Engineer: The target is a universal stress protein from Lentibacillus: MFCEKMVFAYDGSDVAKKALEKTVAIAKTNASIQIDVLFASELPQTPYVIEDVFEDMQQSMHEHGDAILTETKEKLSSLPNHIDYYAVEGRAPQTILQHAADQACDLIVIGNRGLTGIKEFLGSVSHYVVHHSQVPVLVVR

The starting nanobody, numbered sequentially like the target, is: EVQLVESGGGLVQTGDSLRLSCAASGSPLSDLDGAWFRQAPGKQRELVARVKVSGIRWYADFAKVRFTISRDTAKQTVYLQMSSLRPEDTAVYYCAVTKDKKTYWGQGTQVTVSS

Computed backbone of the complex, before any changes:
Amino acid sequence: MFCEKMVFAYDGSDVAKKALEKTVAIAKTNASIQIDVLFASELPQTPYVIEDVFEDMQQSMHEHGDAILTETKEKLSSLPNHIDYYAVEGRAPQTILQHAADQACDLIVIGNRGLTGIKEFLGSVSHYVVHHSQVPVLVVR
Amino acid sequence: EVQLVESGGGLVQTGDSLRLSCAASGSPLSDLDGAWFRQAPGKQRELVARVKVSGIRWYADFAKVRFTISRDTAKQTVYLQMSSLRPEDTAVYYCAVTKDKKTYWGQGTQVTVSS
Repeated sequence: MFCEKMVFAYDGSDVAKKALEKTVAIAKTNASIQIDVLFASELPQTPYVIEDVFEDMQQSMHEHGDAILTETKEKLSSLPNHIDYYAVEGRAPQTILQHAADQACDLIVIGNRGLTGIKEFLGSVSHYVVHHSQVPVLVVR
Repeated sequence: EVQLVESGGGLVQTGDSLRLSCAASGSPLSDLDGAWFRQAPGKQRELVARVKVSGIRWYADFAKVRFTISRDTAKQTVYLQMSSLRPEDTAVYYCAVTKDKKTYWGQGTQVTVSS
């Protein structure tokens, strides 16, 4: 068995879609592999935000994350594997690492860059996760 | 019109667990996003957790390890299981549900965690 439980961090980017394809390929090797799909996003801090604006921003972020996870759930619906979906308000790299520890994941799967996509080999999220992970990290390009 | 009644709050000690309950009426819970928020004195109300109609669950970063949101649509109830409570969890906890972008709020239940 390649792994027993993996966490796949998904932000909807093209690179993350390639990471999703690899996640599916791994899942197909053994129906006993468990998969956690994780979306993490942080609201911007503003010192002078009014309550209605903050609530609208939070709701908008949740609608975006829900749309991403719902689409993913539909794409993964044919897999026999046990799949759980998580959305967390938090900084992505810290949230990914904490989730892997809390849920006893033995593999982390991420894209090499996020939505902002810079020309560097690794984006800030993947760089941080690779540097601090206690388990293998699969970085997909 | 949707109505919400929270229960389960109280005074507890650091390290204790509590389960908050929110009974919803006026609409099937299966049609509603459910949520728990909290507000400590002098602070803004903040999300603790949300469970969407789709089943997707959202957690604030502070809550993701110690708190679990769930719902029982047959009992029309949204739950918040809180464990390893700390004094900083002291707040009024509000149940909320959302239908068609309209949010309905409960009256709140006090949770107080002593040292």

Analyst: All structures and binding outcomes here come from prediction, not measurement.

Engineer: What happens with K52L and S54R in the binder's CDR2?

Analyst: The mutant is a poorer predicted binder than the starting design. L52 still touches target D66, but cannot complement its negative charge as lysine can. R54 lies against target T70 and loses the backbone hydrogen bond that S54 makes to target K73. Either change could be responsible.

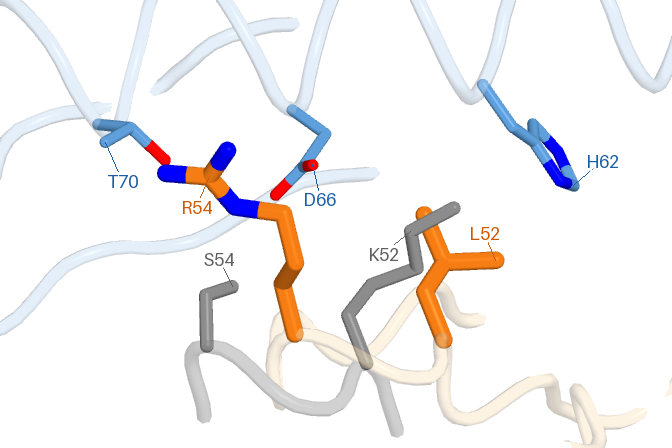
K52L and S54R near target H62, D66 and T70, with old side chains gray, new ones orange and target residues blue. In every panel, a dashed line is a polar contact in that particular model; the text goes by what most predictions agree on, which may be fewer bonds.

Engineer: What about R50Y with K52R, also in CDR2?

Analyst: The modelled interface deteriorates sharply, leaving no reliable placement of the binder. In the starting design, R50 only grazes target Q58 and H62, and K52 rests against D66. Tyrosine removes a flexible cation facing an acid-rich helix, which may matter more than those light contacts suggest.

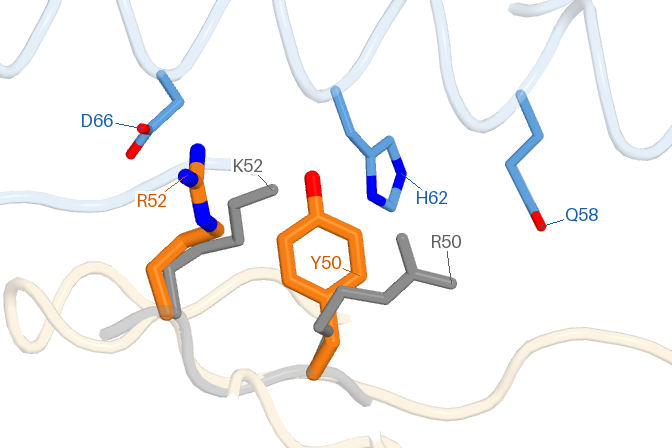
R50Y and K52R overlaid on the earlier pose, beside target Q58, H62 and D66.

Engineer: And R50H with R57Q?

Analyst: This mutant is predicted to bind far worse, and its position on the target is uncertain. R57 pairs with target strand residue A87 through the backbone, which glutamine could in principle do too. Losing R50 is common to this mutant and the previous one, so I suspect its reach or charge is useful.

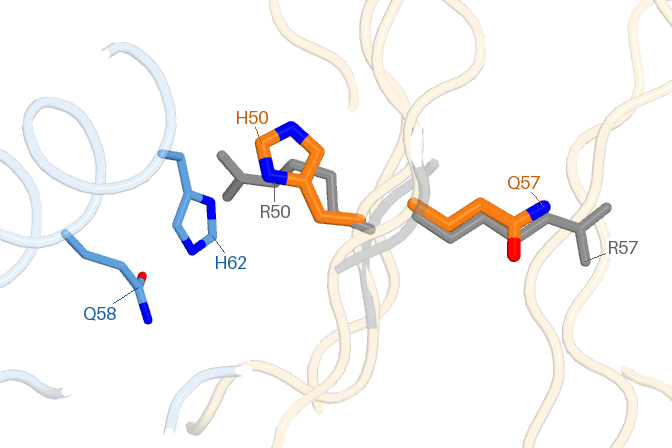
R50H and R57Q beside target Q58 and H62.

Engineer: How does the combination of K52R, S54Y and I56Y fare?

Analyst: Predicted binding is about level with the starting design, which stays the best so far. R52 forms a salt bridge with target D66 and also reaches H62 and E63. Y56 keeps isoleucine's contacts with target D66 and L69, adds T70 and Y85, and hydrogen-bonds to D66 and the backbone of L69. Binder R50 gains a hydrogen bond to target Q58.

However, Y54 makes no lasting contact, binder R57 loses its pairing with target A87, and binder W58 loses target M61 and E89. Gains and losses seem to cancel.

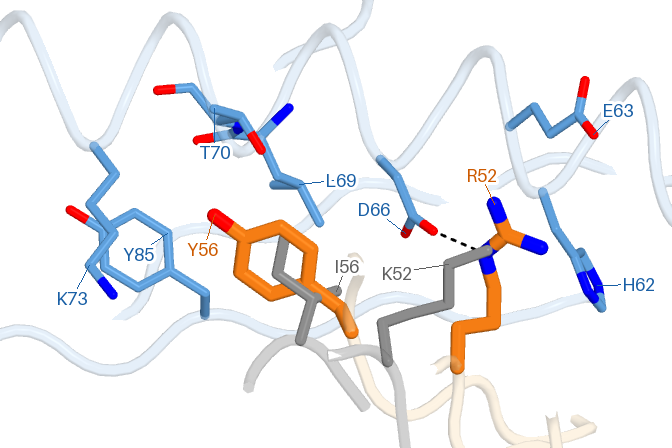
I56Y and K52R among target H62, E63, D66, L69, T70 and Y85.

Engineer: What do S54H, I56F and R57T do together?

Analyst: The modelled interface improves, making this the best design so far. F56 lies against target D66, L69, T70 and Y85, with a backbone hydrogen bond to D66. An aromatic ring plausibly covers this partly hydrophobic patch between helix and strand better than isoleucine. Binder R50 again bonds to target Q58, while W58 loses target M61.

H54 and T57 only brush the target, giving up the earlier backbone bonds to K73 and A87, so those appear dispensable. F56 is the likeliest contributor, but all three replacements carry forward together.

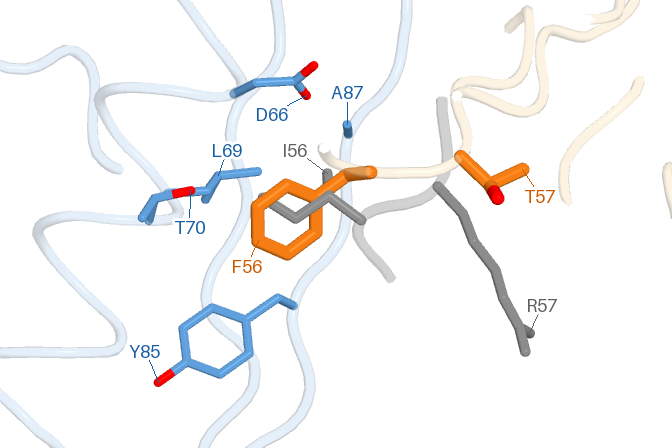
I56F and R57T with target D66, L69, T70, Y85 and A87.

Engineer: On that design, what about F56W plus K101S in CDR3?

Analyst: The mutant is a much poorer predicted binder, with no dependable docking arrangement. Serine cannot keep the salt bridge between K101 and target E63, and tryptophan may be too large for the space F56 fills beside target L69 and Y85. Their effects cannot be separated.

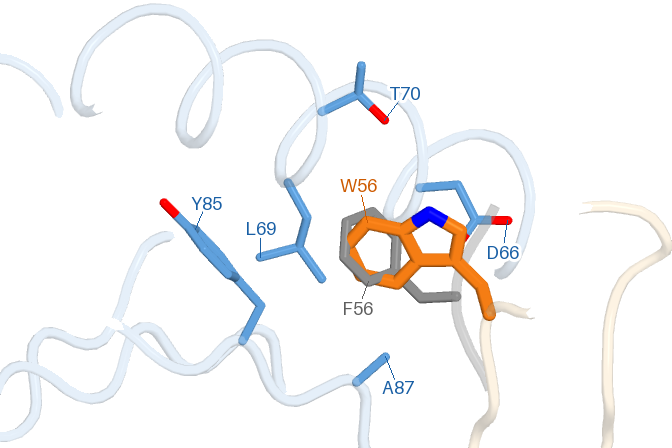
F56W overlaid on the earlier pose, near target D66, L69, T70 and Y85.

Engineer: Suppose the CDR2 replacements are G55V, F56Y and Y59N.

Analyst: Predicted binding is far worse, and the complex is too uncertain to read new contacts from. G55 scarcely meets target D66, but glycine can allow loop turns that valine resists. Y59 pairs through its backbone with target strand residues A87 and E89, and its ring might help hold that segment in place.

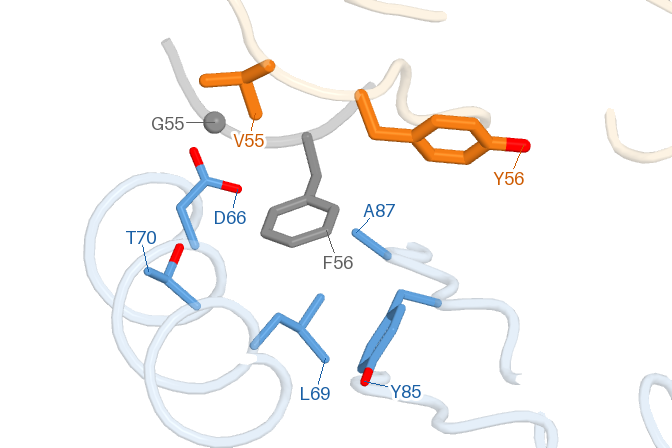
G55V and F56Y overlaid on the earlier pose, near target D66, L69 and Y85.

Engineer: And just F56Y with Y59F?

Analyst: The modelled interface again deteriorates greatly, with no settled binding position. Only a hydroxyl is added at 56 and removed at 59. Tyrosine at 56 is accommodated in the earlier I56Y mutant, which points suspicion toward Y59F, though the neighbors differ. Y59's backbone bonds do not explain why its hydroxyl would matter.

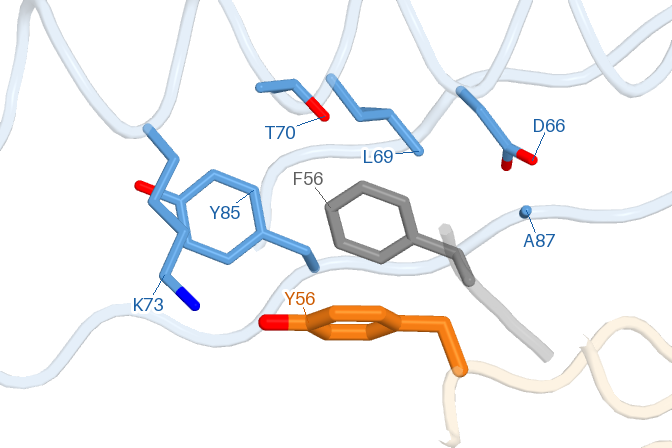
F56Y overlaid on the earlier pose, near target D66, L69, T70 and Y85.

Engineer: What comes of K52R, G55K and K101N?

Analyst: This is a far poorer predicted binder, without a credible placement. K52 forms a salt bridge with target D66 in the best design so far, and arginine can do the same. The likelier problems are asparagine removing the charge paired with target E63, or lysine straining the loop at 55.

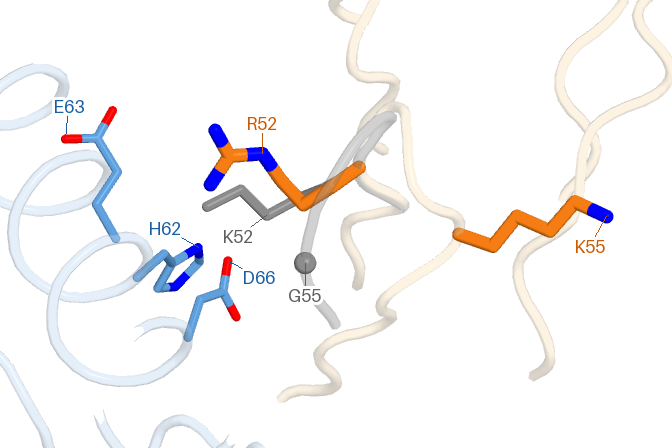
K52R and G55K overlaid on the earlier pose, beside target H62, E63 and D66.

Engineer: How about G55D, Y59R and K101L?

Analyst: The mutant is predicted to bind much worse, and no trustworthy complex emerges. Aspartate at 55 would put negative charge near target D66, leucine cannot form a salt bridge with target E63, and arginine replaces the ring on the strand-pairing segment. Any of these might contribute.

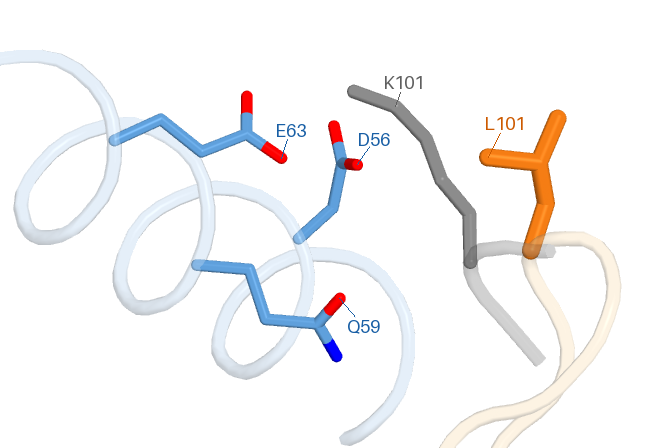
K101L overlaid on the earlier pose, near target D56, Q59 and E63.

Engineer: What is the result of F56K with Y59H?

Analyst: The modelled interface deteriorates severely, and the binder's location is unresolved. Lysine might seem suited to target D66, but it gives up the flat surface F56 presents to L69 and Y85. With Y59 also replaced, that remains only a possible explanation.

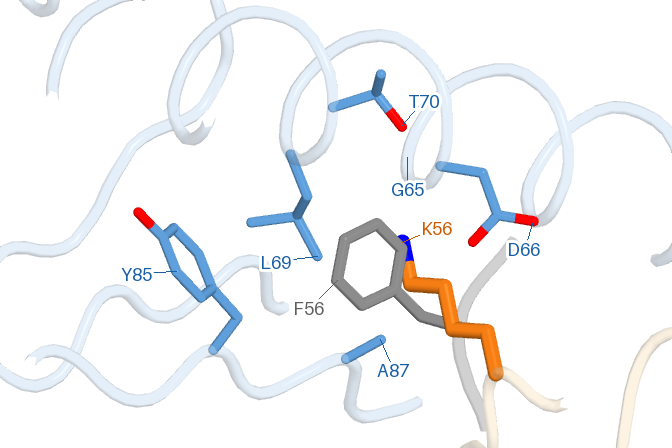
F56K overlaid on the earlier pose, among target D66, L69, T70 and Y85.

Engineer: What about K52R paired with T98S in CDR3?

Analyst: It is a better predicted binder and becomes the best design so far, so both replacements stay. R52 keeps the salt bridge to target D66, adds one to E63 and lies against H62. Arginine's broad charged tip suits acids a helical turn apart. S98 hydrogen-bonds to target Q59, which threonine only skims.

Elsewhere, binder R50 gains a salt bridge with target E55, and K101 settles against target Q59 and S60. The whole helix seems better engaged, though neither replacement can take sole credit.

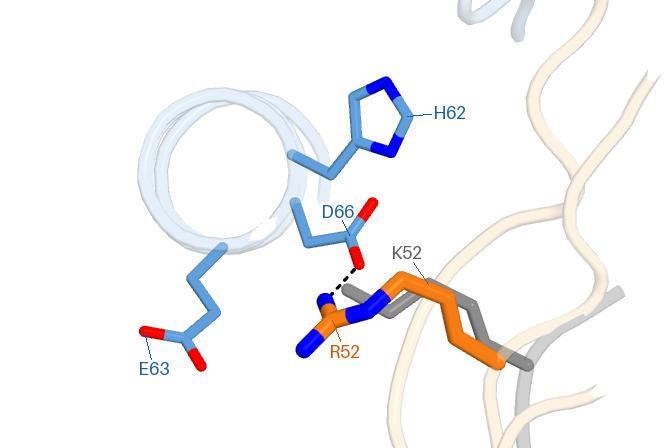
K52R beside target H62, E63 and D66.

Engineer: From there, what do Y59M and K101L do?

Analyst: The mutant is predicted to bind far worse, with no convincing fit to the target. K101 lies along target D56, Q59 and S60 and pairs with E63, a polar stretch that should suit leucine poorly. Methionine also removes the ring at 59, so the cause is again ambiguous.

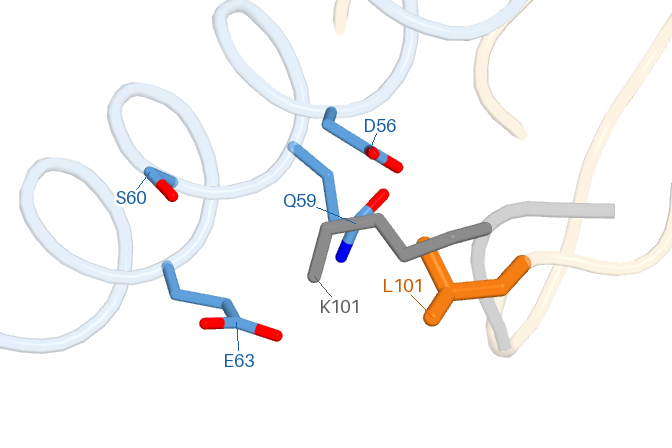
K101L near target D56, Q59, S60 and E63.

Engineer: And R50E with W58H?

Analyst: Predicted binding worsens drastically, and the model offers no firm arrangement. R50 has a salt bridge to target E55 and hydrogen bonds to Q58 and H62, and glutamate would likely repel E55. W58 covers target F39, H62, G65, A87 and V88 and hydrogen-bonds to D66. The smaller, more polar histidine probably leaves this patch underfilled.

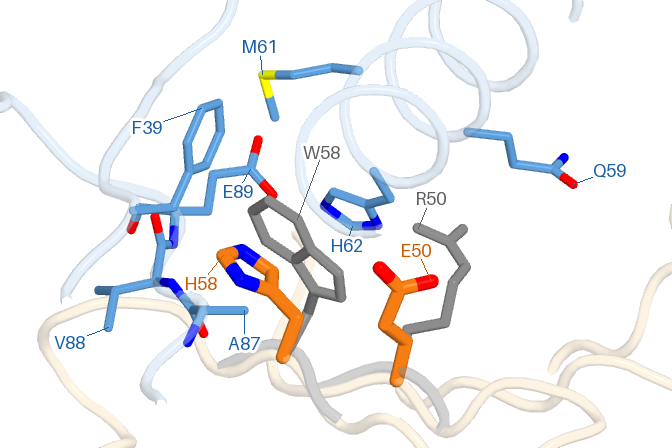
R50E and W58H overlaid on the earlier pose, near target F39, H62, A87 and V88.

Engineer: How does R52N with S98F turn out?

Analyst: It is a much poorer predicted binder, whose docking cannot be trusted. Asparagine lacks the length and charge that link R52 to target E63 and D66. Phenylalanine cannot reproduce serine's side-chain hydrogen bonding and may crowd target Q59.

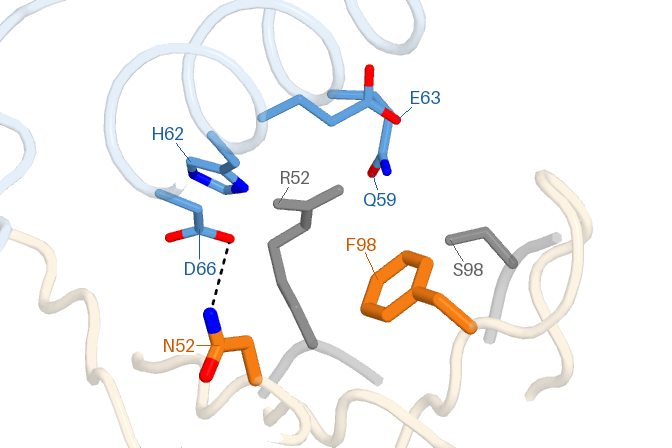
R52N and S98F beside target Q59, H62, E63 and D66.

Engineer: What happens with G55I and W58F?

Analyst: The modelled interface deteriorates a great deal. I55 only grazes target D66 and T70. F58 still meets target F39, H62, G65 and A87, but loses V88 and, lacking tryptophan's ring NH, the hydrogen bond to D66. Binder L47 also loses target Q58, and R52 sits less closely against target H62 and D66. A smaller anchor, a stiffer loop or both may be loosening the fit.

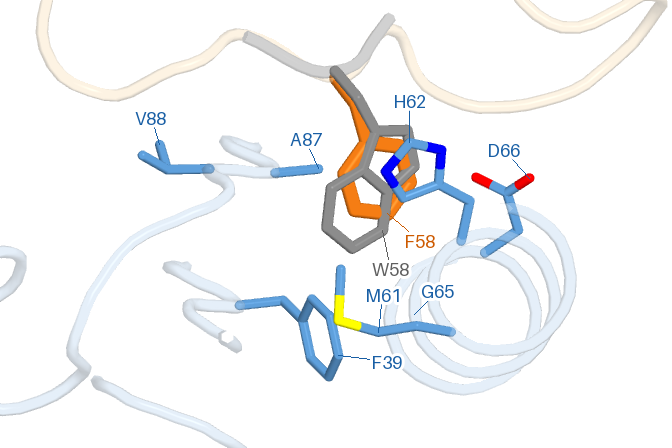
W58F among target F39, H62, G65, D66, A87 and V88.

Engineer: Which design is best overall?

Analyst: The one carrying K52R, S54H, I56F, R57T and T98S. It is predicted to bind far better than the starting design, with moderate confidence in the modelled interface.

Its sequence is: EVQLVESGGGLVQTGDSLRLSCAASGSPLSDLDGAWFRQAPGKQRELVARVRVHGFTWYADFAKVRFTISRDTAKQTVYLQMSSLRPEDTAVYYCAVSKDKKTYWGQGTQVTVSS

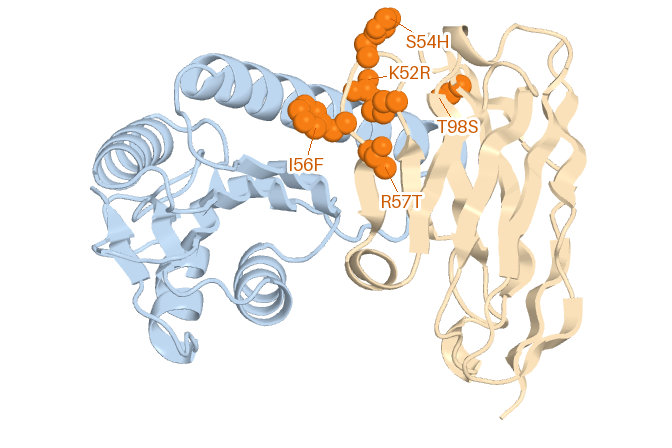
The final complex, with the target pale blue, the binder pale orange and side chains that differ from the start as orange spheres.

Engineer: So what does this target want from a binder?

Analyst: The predictions favor long, positively charged side chains along its acidic helix: binder R50 at target E55, R52 at E63 and D66, and K101 at E63. A small polar residue at binder 98 suits target Q59. Between helix and strands, they favor tryptophan at 58 over target F39, A87 and V88, and phenylalanine at 56 against L69 and Y85. Binder Y59 and D61 secure the target's strand edge at A87 and E89 through backbone bonds.

They disfavor removing the positive charge at 50, 52 or 101, shrinking W58, adding bulk at 98, and replacing G55 or Y59. Every mutant combines replacements, so these preferences are inferences from patterns across them.